The target is a ParB/Sulfiredoxin domain-containing protein from Bacteroidales.

Target sequence: MSIPLEKIDLPIELITPDLAKQYLKKNSSCNKVLDECKVNFIIERIISGKWDSNGDAIYFDHGDVLVNGQHRMHAIIRSGIPLYIRVFRMPTEE

Starting minibinder sequence: MKITVRDFLEAAEEGKSKFLALYRKMRKRKAAMKNPTIKDLRRDIAFLIMVYHIAKGNGISEEAKEMVRNDHAKVERKLEALQ

The two are predicted to dock like this:
Amino acid sequence: MSIPLEKIDLPIELITPDLAKQYLKKNSSCNKVLDECKVNFIIERIISGKWDSNGDAIYFDHGDVLVNGQHRMHAIIRSGIPLYIRVFRMPTEE
Amino acid sequence: MKITVRDFLEAAEEGKSKFLALYRKMRKRKAAMKNPTIKDLRRDIAFLIMVYHIAKGNGISEEAKEMVRNDHAKVERKLEALQ
């Protein structure tokens, strides 16, 4: 029996600084210059305990290429504090 | 040209109109597929789940989310029929 779409939650991963570094290595070459203000804002929310784990998901395209969430990955690395983040991974093409 | 997760993320940033145009383009391509396999249907379901969550996270209209829900239900029924 299929689950209605609105009840399908994306899986949550605990993203450690080491894992965030790995994800950034597979980041798309089309990524833009990092916005330091965005990173610092996220760090401040993490440290103050005000981070919302139900926020935007991170998405991987085929080949485990990270297509968003770069600022969150940098914030995890710089703060040293892991985050629970919802993740979508595109199935492998064959 | 292949439609990717990045394409949907970029379309959502541009607005509802661009997002829906891309969604309709995707649905047109999927509908044109002759004799889709179980693997094809599972990939389509994954795309629909992705589109729904991108729409939800970017505040795309409830109407758009309902379209995706309905299409998802249709593809799920097709998949069940093959299994």

All structures and outcomes below were computed, and no binding was measured.

## Trial 1: p.Arg69Ile

Arg69, in the binder's fourth helix, packed against target Leu5 and Glu6. The substitution p.Arg69Ile was predicted to stabilize the complex and was carried into the parent sequence, the best design so far.

Isoleucine kept the same partners, and binder Lys39 gained a hydrogen bond to the backbone of target Glu93. A compact hydrocarbon side chain probably suited Leu5 better than a long, charged one.

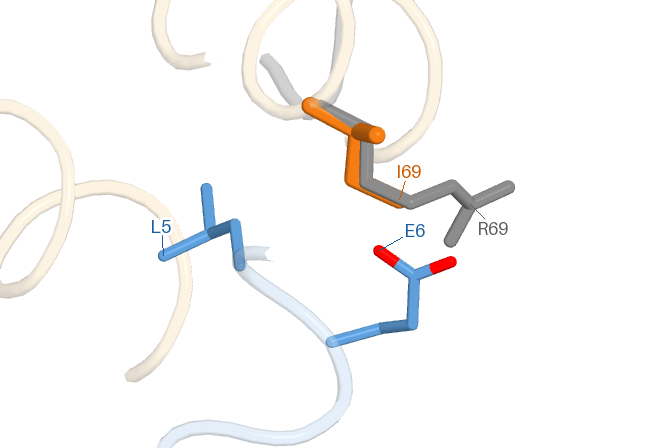
Binder p.Arg69Ile beside target Leu5 and Glu6, with the old side chain gray, the new one orange and target residues blue. In every panel, a dashed line is a polar contact in that particular model; the text follows the consensus of the predictions, so the two can differ.

## Trial 2: p.Leu9Tyr

Leu9, in the binder's first helix, lay against target Tyr59, Val67 and Asn68. The predicted effect of p.Leu9Tyr on affinity was strongly detrimental.

Tyrosine no longer packed on Tyr59, and binder Ile54 lost its backbone hydrogen bond to that residue. The rigid ring may have fitted poorly where leucine had sat.

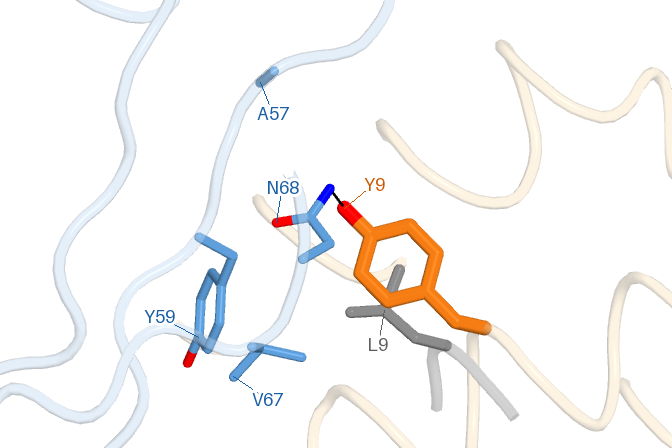
Binder p.Leu9Tyr with target Tyr59, Val67 and Asn68.

## Trial 3: p.Val5Tyr and p.Ala46Met

Binder Val5 packed on target Tyr59, Asp61 and Met90, with a backbone hydrogen bond to Asp61, while binder Ala46, in the third helix, touched target Pro91. With p.Val5Tyr and p.Ala46Met, predicted affinity fell far below that of the parent sequence.

The binder could no longer be placed reliably on the target. Both side chains had grown, so crowding was plausible, but neither could be blamed individually.

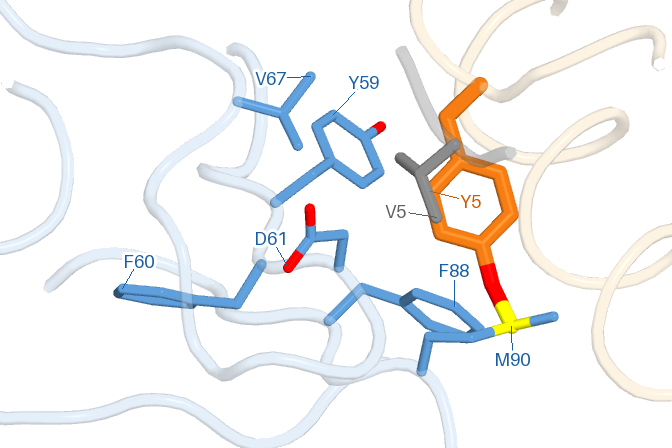
Binder p.Val5Tyr with target Tyr59, Asp61, Val67 and Met90.

## Trial 4: p.Leu9Asn and p.Phe47Met

Binder Leu9 contacted target Tyr59, Val67 and Asn68, and binder Phe47, in the third helix, rested on target Met90. In the parent sequence, p.Leu9Asn with p.Phe47Met seemed highly unfavorable to predicted binding.

Met47 still reached Met90, but Asn9 retained only Val67, and binder Val5 lost Tyr59. A small polar amide probably covered this hydrophobic patch poorly, although the paired substitution left the cause uncertain.

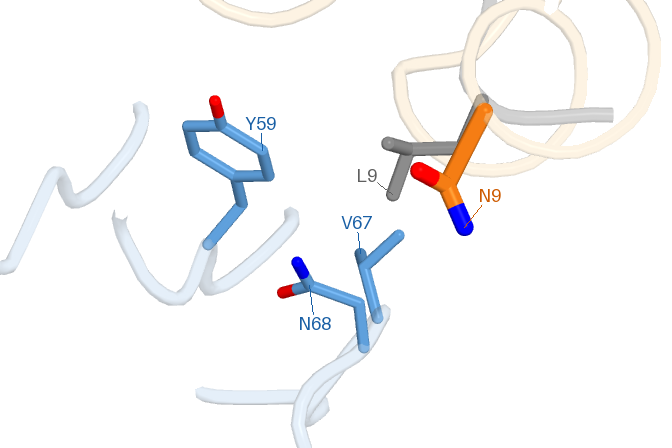
Binder p.Leu9Asn with target Tyr59, Val67 and Asn68.

## Trial 5: p.Glu76Lys

Glu76, in the binder's fourth helix, packed on target Ser2. The substitution p.Glu76Lys was predicted to destabilize the complex.

Lysine only grazed Ser2. The lost packing or the reversed charge near the target's amino terminus could have been responsible.

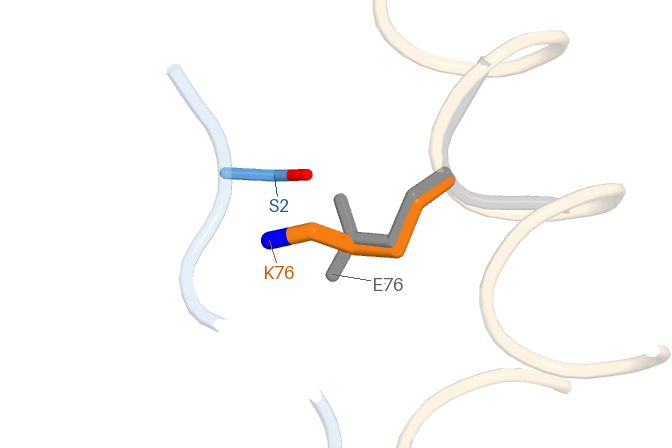
Binder p.Glu76Lys with target Ser2.

## Trial 6: p.Leu9Trp and p.Leu48Trp

Binder Leu9 sat against target Tyr59, Val67 and Asn68, whereas binder Leu48 hardly reached target Leu5. The expected effect of p.Leu9Trp with p.Leu48Trp on affinity was severely detrimental.

Both tryptophans kept their predecessors' partners, and new polar contacts appeared, including a salt bridge from binder Glu13 to target Lys32. Binder Val68, however, lost target Leu5. Either bulky ring might have strained the fit; keeping the same neighbors did not guarantee good packing.

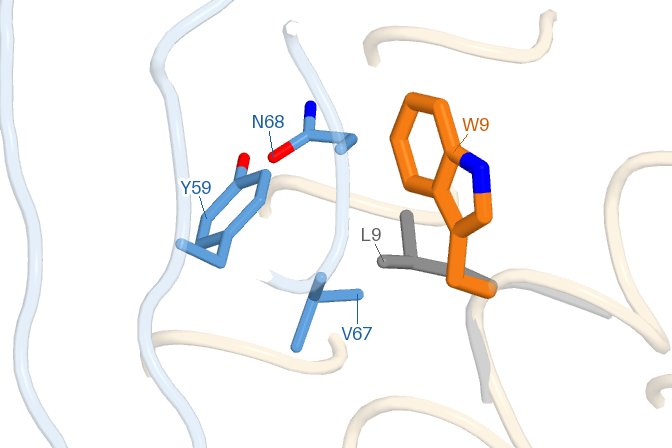
Binder p.Leu9Trp with target Tyr59, Val67 and Asn68.

## Trial 7: p.Tyr52His

Tyr52, in the binder's third helix, packed on target Leu5 and Glu6. With p.Tyr52His, predicted affinity stayed close to that of the parent sequence, which was retained.

Histidine kept Leu5 but not Glu6, and binder Val68 also lost Leu5. A smaller flat ring apparently sufficed.

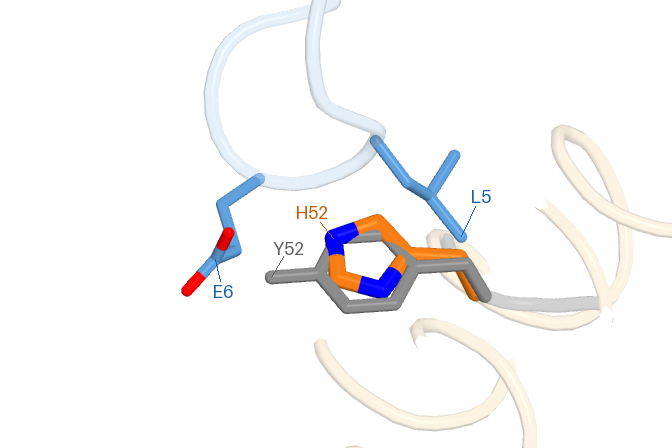
Binder p.Tyr52His with target Leu5 and Glu6.

## Trial 8: p.Phe47Glu

Binder Phe47 lay against target Met90. The substitution p.Phe47Glu appeared favorable to predicted binding and joined the parent sequence.

Glutamate still packed on Met90, and the contacts did not explain the gain. The hydrogen bond from binder Lys39 to target Glu93 disappeared, suggesting that it had been dispensable.

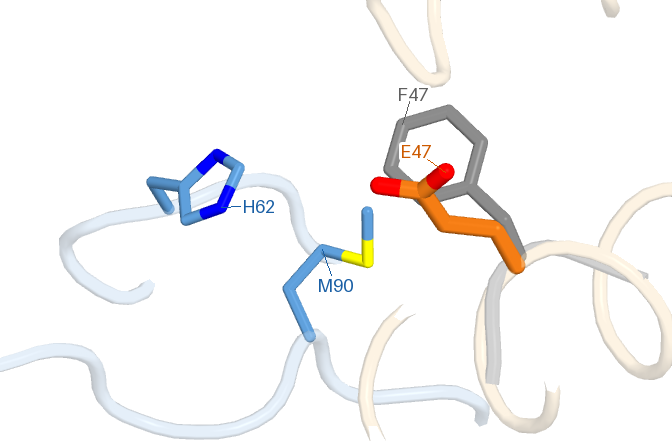
Binder p.Phe47Glu with target His62 and Met90.

## Trial 9: p.Arg43Tyr

Arg43, in the binder's third helix, hydrogen-bonded to target His62. The substitution p.Arg43Tyr left the predicted stability of the complex essentially unchanged and was not kept.

Tyrosine preserved that bond and added packing on target Met90, Pro91 and Glu93. Extra contact with these loop residues apparently counted for little.

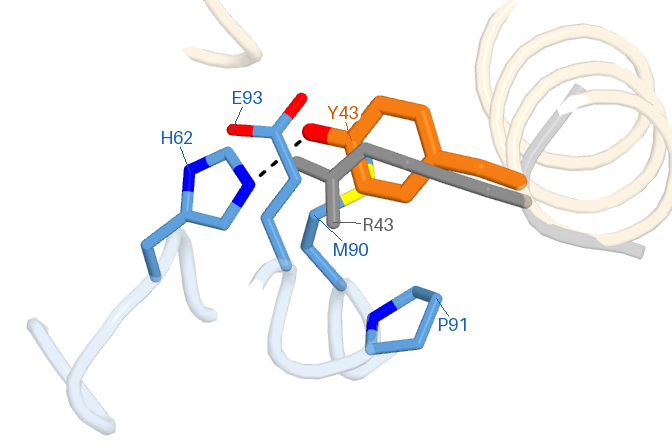
Binder p.Arg43Tyr with target His62, Met90, Pro91 and Glu93.

## Trial 10: p.Met50Ala

Met50, in the binder's third helix, packed on the target's strand residues Tyr59 and Phe88. Little effect on affinity was expected from p.Met50Ala, and the parent sequence stood.

Alanine still touched both rings, and binder Ile49 gained contact with Phe88. The helix probably lay close enough for a methyl group to serve.

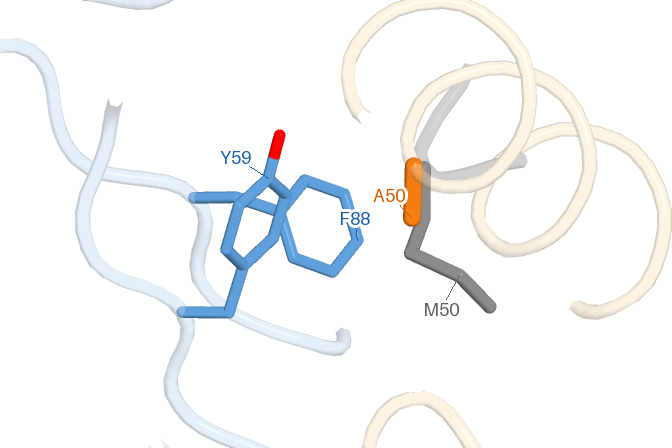
Binder p.Met50Ala with target Tyr59 and Phe88.

## Trial 11: p.Lys2Arg and p.Arg43Gln

Lys2, in a binder loop, only brushed target His62, to which binder Arg43 was hydrogen-bonded. Together, p.Lys2Arg and p.Arg43Gln improved predicted affinity over the parent sequence, and both were carried forward.

Arg2 packed on and hydrogen-bonded to His62 and formed a salt bridge with target Glu93, while Gln43 made only glancing contact. Binder Arg6 gained packing on target Cys30 and a backbone hydrogen bond to target Asp61. Arginine's broad, charged tip may have linked His62 and Glu93 well from position 2, but neither substitution was tested alone.

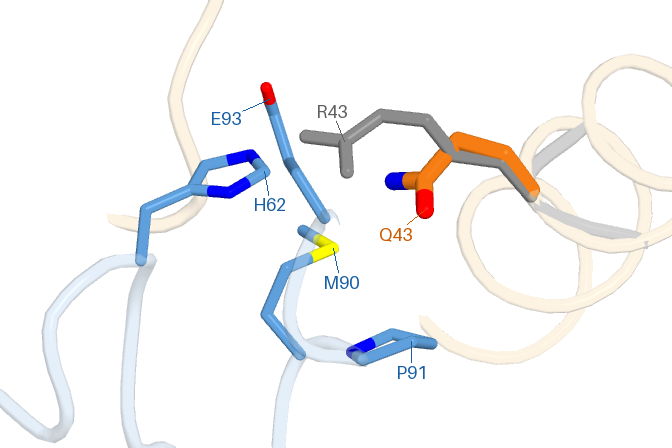
Binder p.Arg43Gln with target His62, Met90, Pro91 and Glu93.

## Trial 12: p.Met50Tyr

Binder Met50 rested on target Tyr59 and Phe88. The substitution p.Met50Tyr seemed inconsequential for predicted binding and was set aside.

Tyrosine kept those partners and added target Met90, while binder Arg2 traded target His62 for a salt bridge with target Asp61. Taken with the alanine result, this suggested a position tolerant of very different sizes.

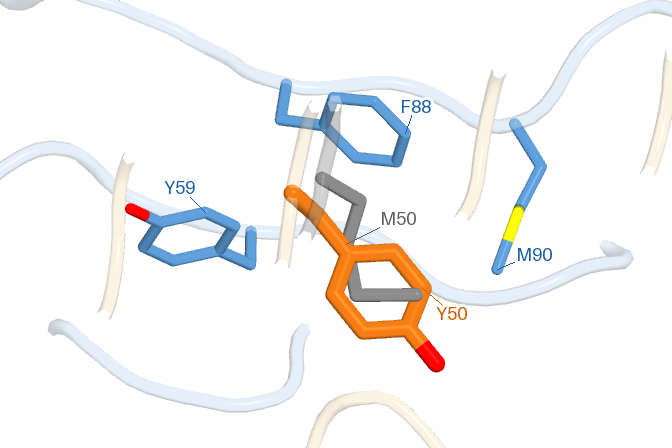
Binder p.Met50Tyr with target Tyr59, Phe88 and Met90.

## Trial 13: p.Tyr52Phe and p.Gly57Asp

Binder Tyr52 contacted target Leu5 and Glu6, and binder Gly57, in the third helix, scarcely touched target Asp56. The pair p.Tyr52Phe and p.Gly57Asp left the modelled complex about as stable as before and was not adopted.

Phe52 retained both partners. Asp57 formed a salt bridge with target Arg86 and hydrogen bonds to target Tyr59 and the Ala57 backbone, but sat near the negatively charged Asp56. Repulsion may have offset the new attractions.

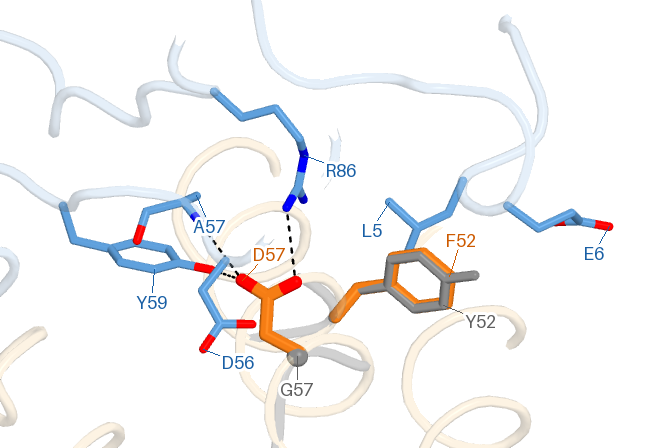
Binder p.Tyr52Phe and p.Gly57Asp with target Leu5, Glu6, Asp56, Ala57, Tyr59 and Arg86.

## Trial 14: p.Tyr52Leu

Binder Tyr52 again started against target Leu5 and Glu6. The computed effect of p.Tyr52Leu on affinity was strongly detrimental.

Leucine kept only Leu5, and binder Val68 lost that residue. Histidine had incurred those same losses without penalty, so they did not explain the decline. Shape was a likelier cause, since every tolerated residue here had a flat aromatic ring.

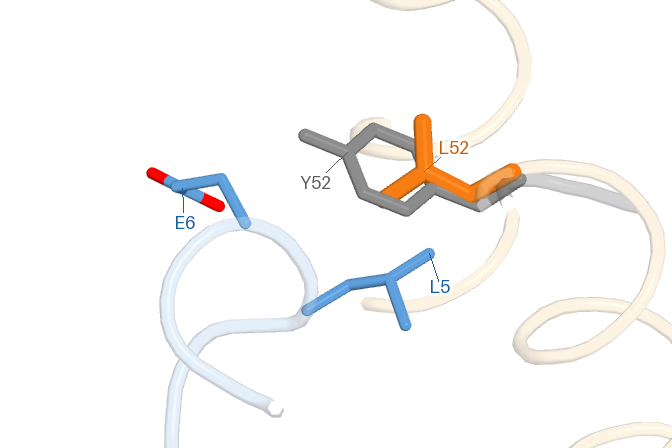
Binder p.Tyr52Leu with target Leu5 and Glu6.

## Trial 15: p.His53Trp

His53, in the binder's third helix, hydrogen-bonded to the backbone of target Ile8 and packed on target Leu10. With p.His53Trp, predicted affinity showed no clear departure from the parent sequence, which remained in place.

Tryptophan preserved these contacts and also reached target Asp9 and Arg86. Both rings can donate a hydrogen bond, which perhaps mattered more than their size.

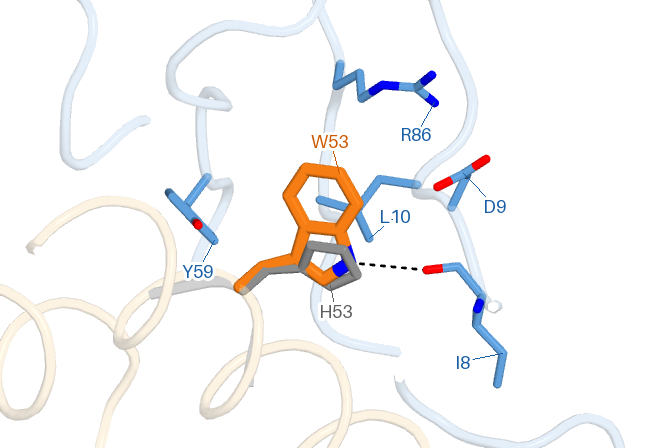
Binder p.His53Trp with target Ile8, Asp9, Leu10 and Arg86.

## Trial 16: p.His72Phe

His72, in the binder's fourth helix, packed on target Leu5. The substitution p.His72Phe appeared to make little difference to predicted binding and was not kept.

Phenylalanine added target Ile8, but binder Val68 lost Leu5 and binder Arg6 lost contacts with target Cys30 and Asp61. Gains and losses may have balanced.

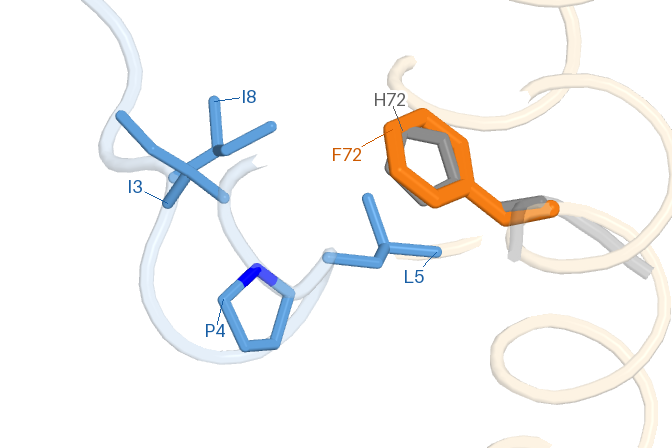
Binder p.His72Phe with target Leu5 and Ile8.

## What the predictions favor

The best design carried p.Lys2Arg, p.Arg43Gln, p.Phe47Glu and p.Arg69Ile. It had a confidently modelled interface and was predicted to bind far better than the starting design.

Final sequence: MRITVRDFLEAAEEGKSKFLALYRKMRKRKAAMKNPTIKDLRQDIAELIMVYHIAKGNGISEEAKEMVINDHAKVERKLEALQ

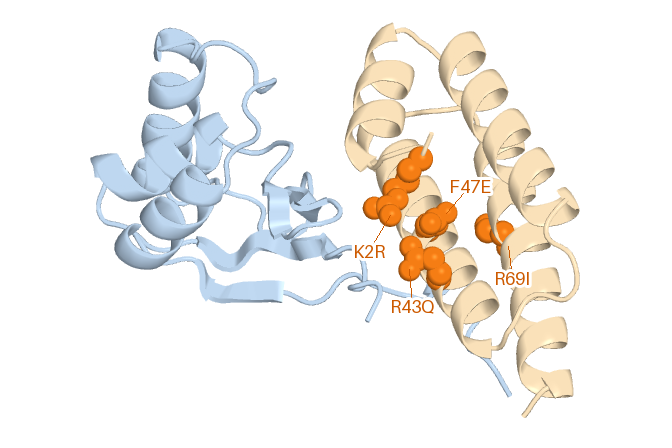
The final complex, with the target pale blue, the binder pale orange and side chains that differ from the start as orange spheres.

The predictions favor close packing on two target patches. Around target Tyr59 and Val67, that means keeping binder Val5, Leu9 and Ile54, with position 50 free to vary in size. Around target Leu5, Glu6 and Ile8, it means keeping binder Ile49, with an aromatic ring at 52, isoleucine rather than arginine at 69, and a hydrogen-bonding ring at 53.

Near target His62, Met90 and Glu93, they favor polar residues: binder Arg2 together with Gln43, and Glu47. They argue against leucine at binder position 52, lysine at 76, enlarging positions 5 and 46 together, and replacing Leu9, which fared badly in every design that tried it.